# A nanobody against a nuclear transport factor 2 family protein

The target, a nuclear transport factor 2 family protein from Sandaracinobacter: MEAAWNRGDFNGYMAGFANPDVIFVSRGQFQKDWQGTLDHYIRDYGTSADTRGVLTFSNIKIELLAPDAAQLISNYQLNRPGNPQTGINTRLMRKRNGRWVIALNHVSSIEQVCPPR

The starting nanobody, numbered sequentially along its chain: QVQLQESGGGLVQAGGSLRLSCAASGRTSDLNDMGWFRQAPGKEREFVAAVGLIFGSTYYADSVKGRFTISRDNAKNTVFLQMNSLKPEDTAVYYCAGIRLSFAGGPLDAEYYWGKGTQVTVSS

Predicted complex (target, then binder):
């Protein structure tokens, strides 16, 4: 998923999420479903590597909750000019048809604003 | 890279108790979960119980809930299965499992490590 984002392959990034029913949560709100999130990424990050940034995951902690469910917690960094972002992902993972997908992704983020050019 | 050694199996009468132990050695820091599976003659290996090594979550097969308790020695790479109220249908070879979960190439990849197994026999 990290590599797919970093090459601008948003379909490859989204393939890790439950389609259509993934739950995205950030900034106190429920976000769009699978397709709406893909469209958002293409629209808002699809035009420039600087706008998209370089995504890195770290401190990844995973534990099974059942044979077909797991909890994942990680740090992330999105390194981009003018709007770097760091935070924590909390994810519920489900095994569906022999394949693990992210069913819920909650982001707690800290954004830093650089001076305008 | 991970070796698992079971102990504590044996013969017990119905209604009795046994405690299984599993010691992990080698690259144990990579393990996310440890647990127990069992296989009766002529049957497929089935899940029994597991515990998370990071957050301590426990989970059980429905057939053993309320009778079996899994626990971990926090100072050691050892998990225990306390088996109470044993029934003849609990007769099986019990296998310790170590589970490594990684977030690489896809959302999740799971790799299982198995012990050699320990026999549990419950007589009627």

All structures and outcomes here are computed rather than measured, with each effect drawn from a comparison of predicted interfaces.

## CDR2 and the hydrophobic residues of CDR3

Does the binder variant G52L/F55L/F103Y gain or lose predicted affinity compared with the starting design?

It loses a great deal of predicted affinity. In the starting binder, G52 grazes target E63, F55 lies against target K61, E63 and I73, and F103 rests on target M1, F57, I60 and L72. The variant cannot be placed reliably on the target. Crowding at 52, a lost ring at 55 or a hydroxyl in a greasy patch could each be responsible.

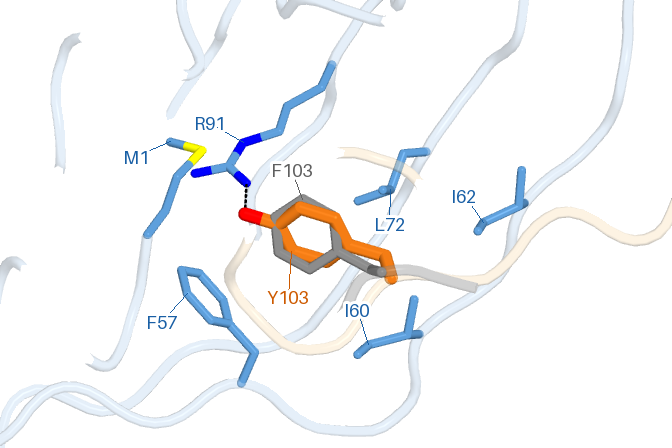
Binder mutation F103Y, with the old side chain gray, the new one orange, and target residues including M1, F57, I60 and L72 blue. Only one of the repeated predictions is pictured each time, with dashes for its possible hydrogen bonds; some don't hold up in repeat predictions, and the text doesn't count them.

Should I prioritize L101F when choosing which binders to make?

No, predicted binding falls sharply. Binder L101 sits against the target strand at I62, E63 and L64, and with phenylalanine there, no dependable binding mode emerges. Both side chains are hydrophobic, so the likely problem is the size or shape of the ring.

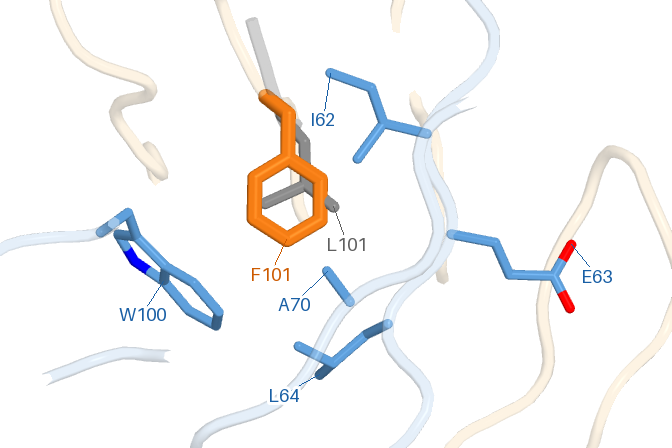
Binder mutation L101F beside target I62, E63, L64 and W100.

Does G52L/I54V/F103W compromise recognition of the target?

Yes, modelled recognition is severely compromised. Binder I54 leans on target K61, and valine shortens it, while the other mutations add bulk near target E63 and the patch around target I60 and L72. The complex is too uncertain to show new contacts. G52L also appears in the first step, but neither step isolates it.

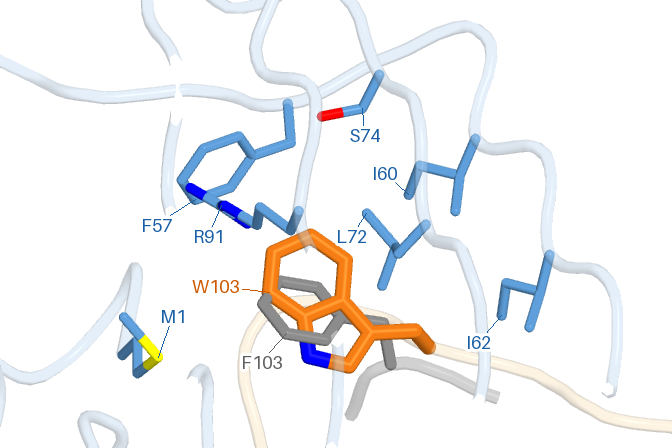
Binder mutation F103W among target M1, F57, I60, I62 and L72.

Is the interaction with the target likely to be reinforced by S102T?

No, it is predicted to stay much as it is. Serine and threonine both only brush target I62, so the added methyl group seems to find little to do. The binder keeps S102.

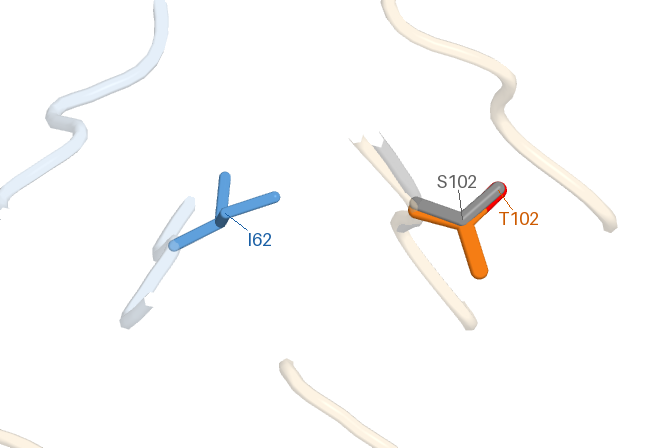
Binder mutation S102T next to target I62.

Does L108H hurt or help binding to the target?

It hurts predicted binding. Binder L108 nestles against target I62 and W100, whereas the histidine variant has no trustworthy placement. A polar ring probably suits these nonpolar neighbours less well than leucine does. The starting sequence remains the best design so far.

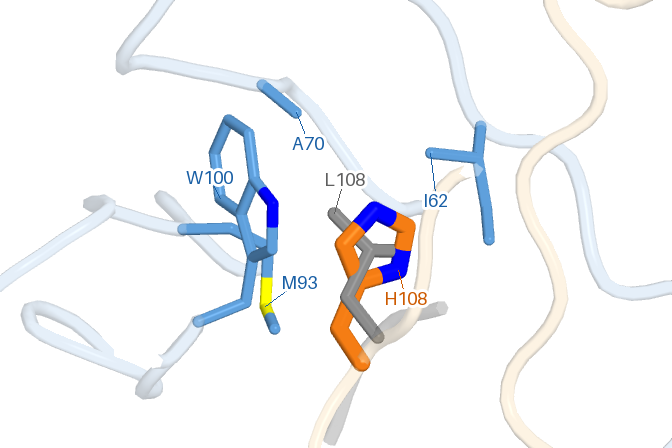
Binder mutation L108H with target I62, A70, M93 and W100.

## Around target K61 to L65 and W100

Does I54L/A110E gain or lose predicted affinity compared with the best design so far?

It gains predicted affinity, and both mutations are carried forward. Binder L54 does what isoleucine does, touching target K61 and hydrogen bonding through its backbone to target E63. Binder A110 has no stable contact, but E110 forms a salt bridge with target K95 and both hydrogen bonds to and rests against target W100. Binder S57 also settles against target E63. The glutamate's new partners are the more plausible cause, although neither mutation is tested alone.

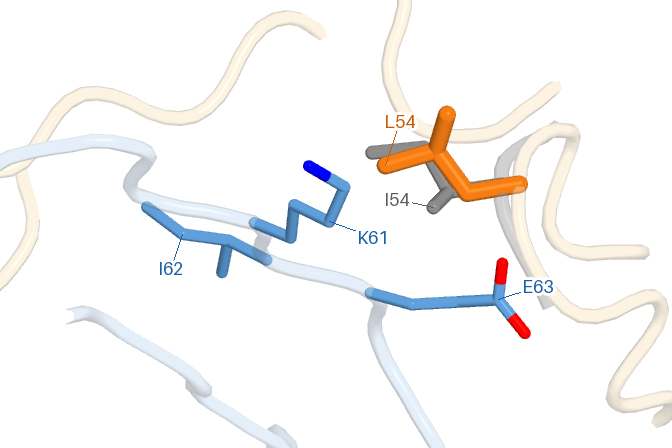
Binder mutation I54L along target K61, I62 and E63.

Should I put S57R high on the list of binders to make?

No, predicted binding falls. Binder S57 hydrogen bonds to target E63 through both backbone and side chain. Arginine gives up these bonds and reaches instead to target L65 and Q71, hydrogen bonding to the latter. Binder L54 also loses its backbone bond to target E63, and binder F55 its contact with target K61. The long side chain appears to disturb the wider loop, so serine stays.

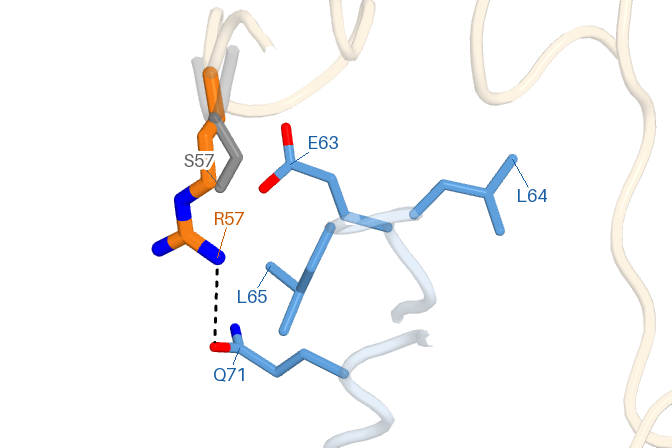
Binder mutation S57R near target E63, L65 and Q71.

Does G52Y/L101F compromise recognition of the target?

Yes, predicted recognition suffers badly, and no credible arrangement of the complex remains. The variant puts rings in place of binder G52, at the edge of target E63, and binder L101, against target I62 to L64. L101F is already harmful alone in the starting design, so the tyrosine's share is unknown.

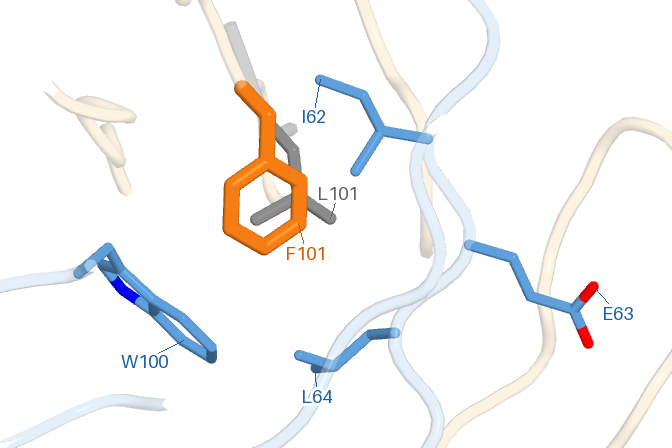
Binder mutation L101F facing target I62, E63, L64 and W100.

Is L101A/L108I likely to reinforce the interaction?

No, it is predicted to undermine it. Binder I108 keeps the leucine's contacts with target I62, M93 and W100. Binder A101, however, reaches only target I62 and lets go of E63 and L64, while binder F55 loses touch with target K61. This suggests that alanine is too small to cover the strand, though the isoleucine may contribute too.

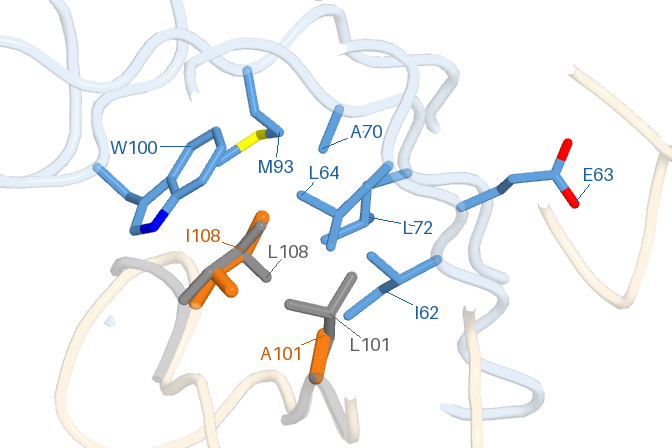
Binder mutations L101A/L108I with target I62, E63, L64, M93 and W100.

Does D33F/I99D help or hurt binding?

It hurts predicted binding greatly. Binder D33 and I99 both press on target L64, and D33 also hydrogen bonds to that residue's backbone. The variant's position is unresolved, but chemistry offers two possible reasons: phenylalanine's side chain cannot make that bond, and aspartate at 99 brings a charge up to a leucine.

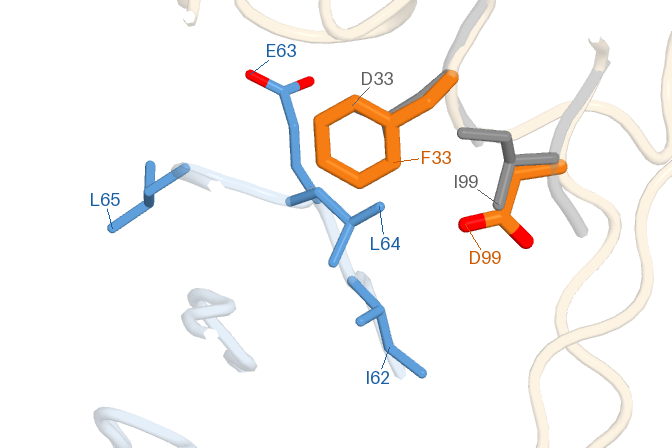
Binder mutations D33F/I99D, laid onto the earlier design's pose, beside target I62, E63, L64 and L65.

## The CDR2 turn and the neighbouring hydrophobic surface

Does F55W gain or lose predicted affinity relative to the best design so far?

It gains predicted affinity and joins I54L/A110E in the design. Binder W55 retains the phenylalanine's contacts with target K61 and E63, including the backbone hydrogen bond to E63, and extends to target I62, Q71 and I73. The broader indole ring spans two target strands, which probably outweighs the loss of packing between binder S57 and target E63.

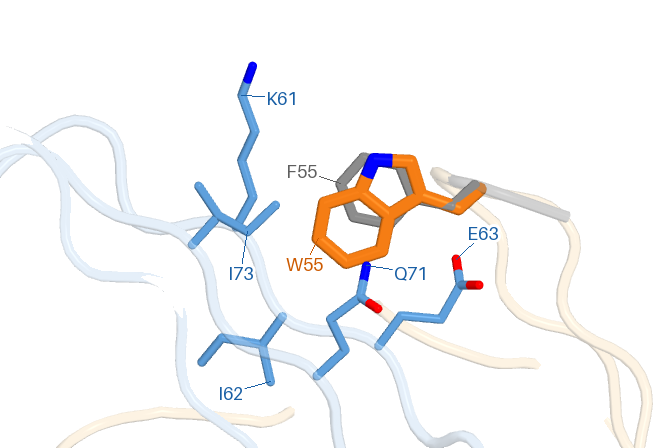
Binder mutation F55W over target K61, I62, E63, Q71 and I73.

Should I prioritize G56Y?

There is no particular reason to, since predicted binding is about unchanged. Binder position 56 hydrogen bonds to target E63 through its backbone with either residue, and the tyrosine ring adds no contact. Glycine is retained.

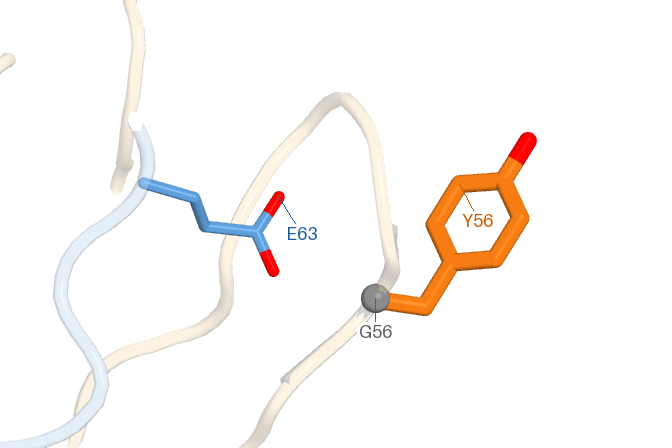
Binder mutation G56Y next to target E63.

Is recognition of the target compromised by L54W/L101F/L108F?

Yes, heavily so in the prediction. Binder W54 makes the same contacts as leucine, F101 trades target E63 for target W100, and binder F108 adds target L72. Elsewhere, binder N32 and F103 gain packing against target I62, but binder F47 leaves target P67, and binder P107 leaves target G16 and W100. The larger rings may shift how the nanobody sits, so that new contacts come at the expense of overall fit.

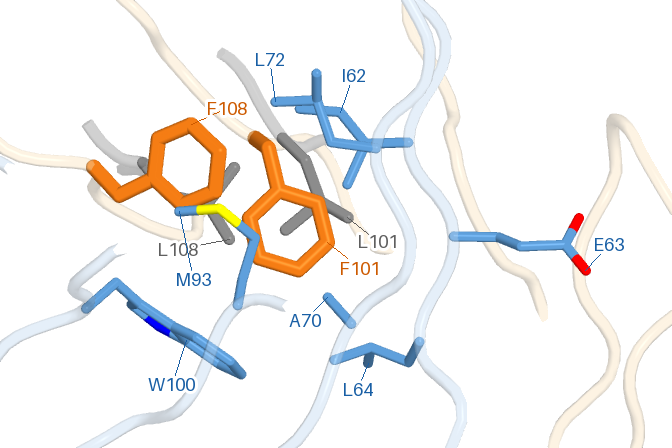
Binder mutations L101F/L108F among target I62, L64, L72, M93 and W100.

Is the interaction likely to be reinforced by G56R/Y59G?

No, it is expected to stay about the same, and the pair is not adopted. Binder R56 loses the backbone bond to target E63. Binder Y59 lies along target L64 to P67, whereas glycine merely skims target L65. The contacts do not explain why these losses cost so little.

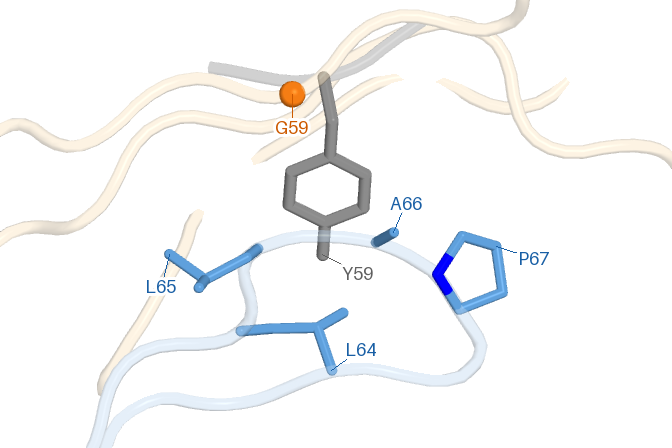
Binder mutation Y59G alongside target L64, L65, A66 and P67.

## Polar contacts and the CDR3 loop

Does D30S/D33N/P107Q hurt or help binding?

It helps predicted binding, and all three mutations enter the best design so far. Binder position 30 has no lasting contact before or after, and N33 preserves the aspartate's packing and hydrogen bond with target L64. Binder Q107 abandons the proline's contacts with target G16, W100 and I102, while binder G105 gains a backbone-to-backbone hydrogen bond with target M1. Removing proline may free the loop to make that bond, and shedding two negative charges may also matter, but this step cannot separate the effects.

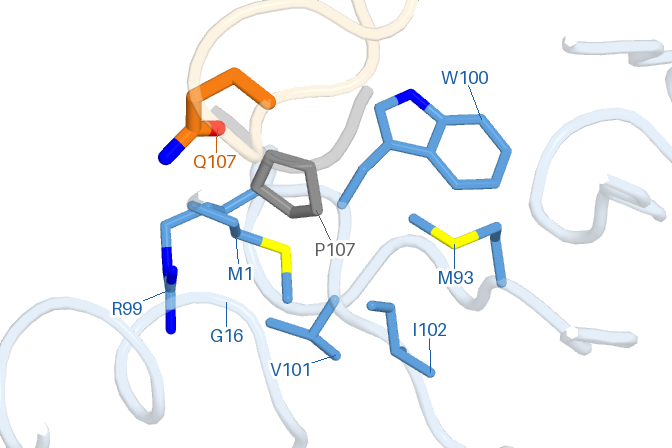
Binder mutation P107Q with target M1, G16, W100 and I102.

Does G56E gain or lose predicted affinity?

Neither; predicted affinity is essentially conserved, and glycine stays. Binder E56 only grazes target E63, and the hydrogen bonds from binder positions 56 and 57 to that residue disappear. The contacts leave this tolerance unexplained, but it suggests that the cost of S57R involves more than the serine's own bonds.

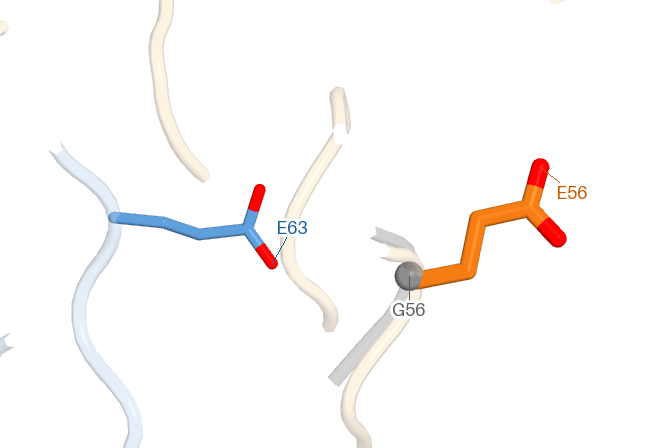
Binder mutation G56E beside target E63.

Should I give E110D priority among the binders to make?

Not especially, as computed binding hardly moves. The shorter aspartate keeps the salt bridge to target K95 and the hydrogen bond to target W100, though it no longer lies against that ring. Binder F103 picks up target F57, and binder G105 adds a backbone bond to target E2. The carboxylate seems to matter more than the length of its stalk, and the design keeps E110.

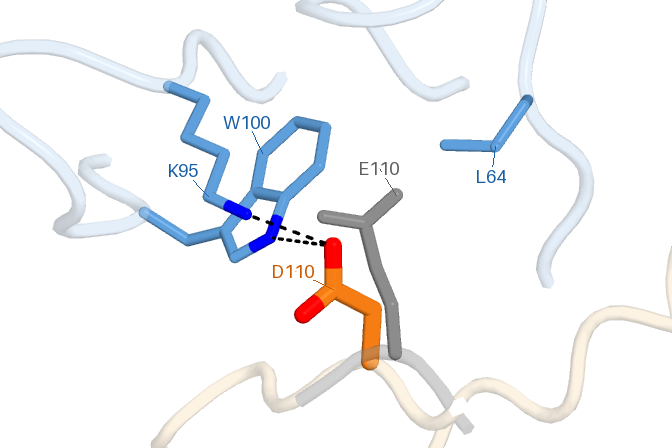
Binder mutation E110D near target L64, K95 and W100.

Does I99P/L101G/F103T compromise recognition of the target?

Yes, modelled recognition drops steeply, leaving no reliable picture of the complex. The mutations replace binder I99 on target L64, binder L101 on target I62 to L64, and binder F103 on target I60, L72 and M93. Much of CDR3's hydrophobic surface goes at once, which probably explains the drop, and proline and glycine may also reshape the loop.

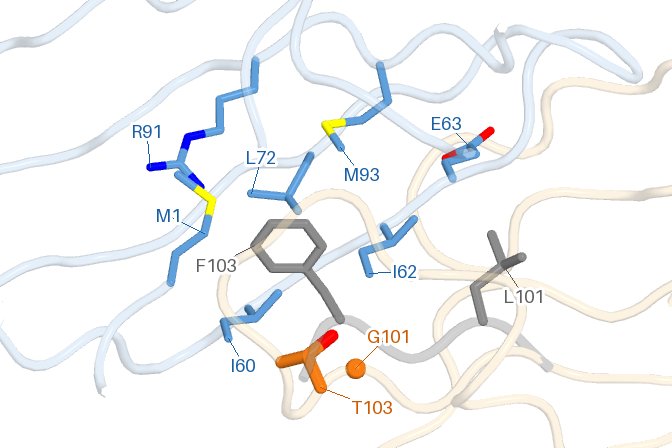
Binder mutations L101G/F103T with target I60, I62, E63, L72 and M93.

## The whole interface

The best design overall carries D30S/D33N/I54L/F55W/P107Q/A110E: QVQLQESGGGLVQAGGSLRLSCAASGRTSSLNNMGWFRQAPGKEREFVAAVGLLWGSTYYADSVKGRFTISRDNAKNTVFLQMNSLKPEDTAVYYCAGIRLSFAGGQLDEEYYWGKGTQVTVSS

Its predicted binding is far better than that of the starting nanobody, although the interface is modelled with only moderate confidence.

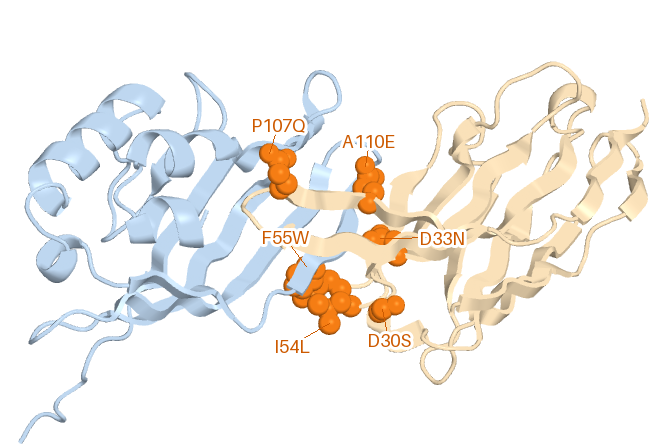
The final complex, with the target pale blue, the binder pale orange, and side chains that differ from the start as orange spheres.

The predictions favor a binder that grips the target strand around K61 to L64 with both hydrogen bonds and nonpolar packing. Binder N32 and N33 bond to the backbone of target I62 and L64, while the backbone of binder residues 53 to 57 gathers around target E63. Tryptophan at binder 55, reaching across to target Q71 and I73, is the one gain traced to a single mutation.

In the binder's CDR3, the predictions favor hydrophobic residues of matched size: leucine at 101, an aliphatic side chain at 108, and probably I99 and F103, which are changed only in combinations. An acidic residue at binder 110, either glutamate or aspartate, suits target K95 and W100. L54, S30, N33 and Q107 belong to favorable binder combinations without individual proof, while binder positions 56, 59 and 102 tolerate the substitutions tried.

The changes to avoid in the binder, going by these predictions, are phenylalanine at 101, histidine at 108 and arginine at 57. Combinations that shrink 101, enlarge G52 or pair a ring at 33 with a charge at 99 are also disfavored.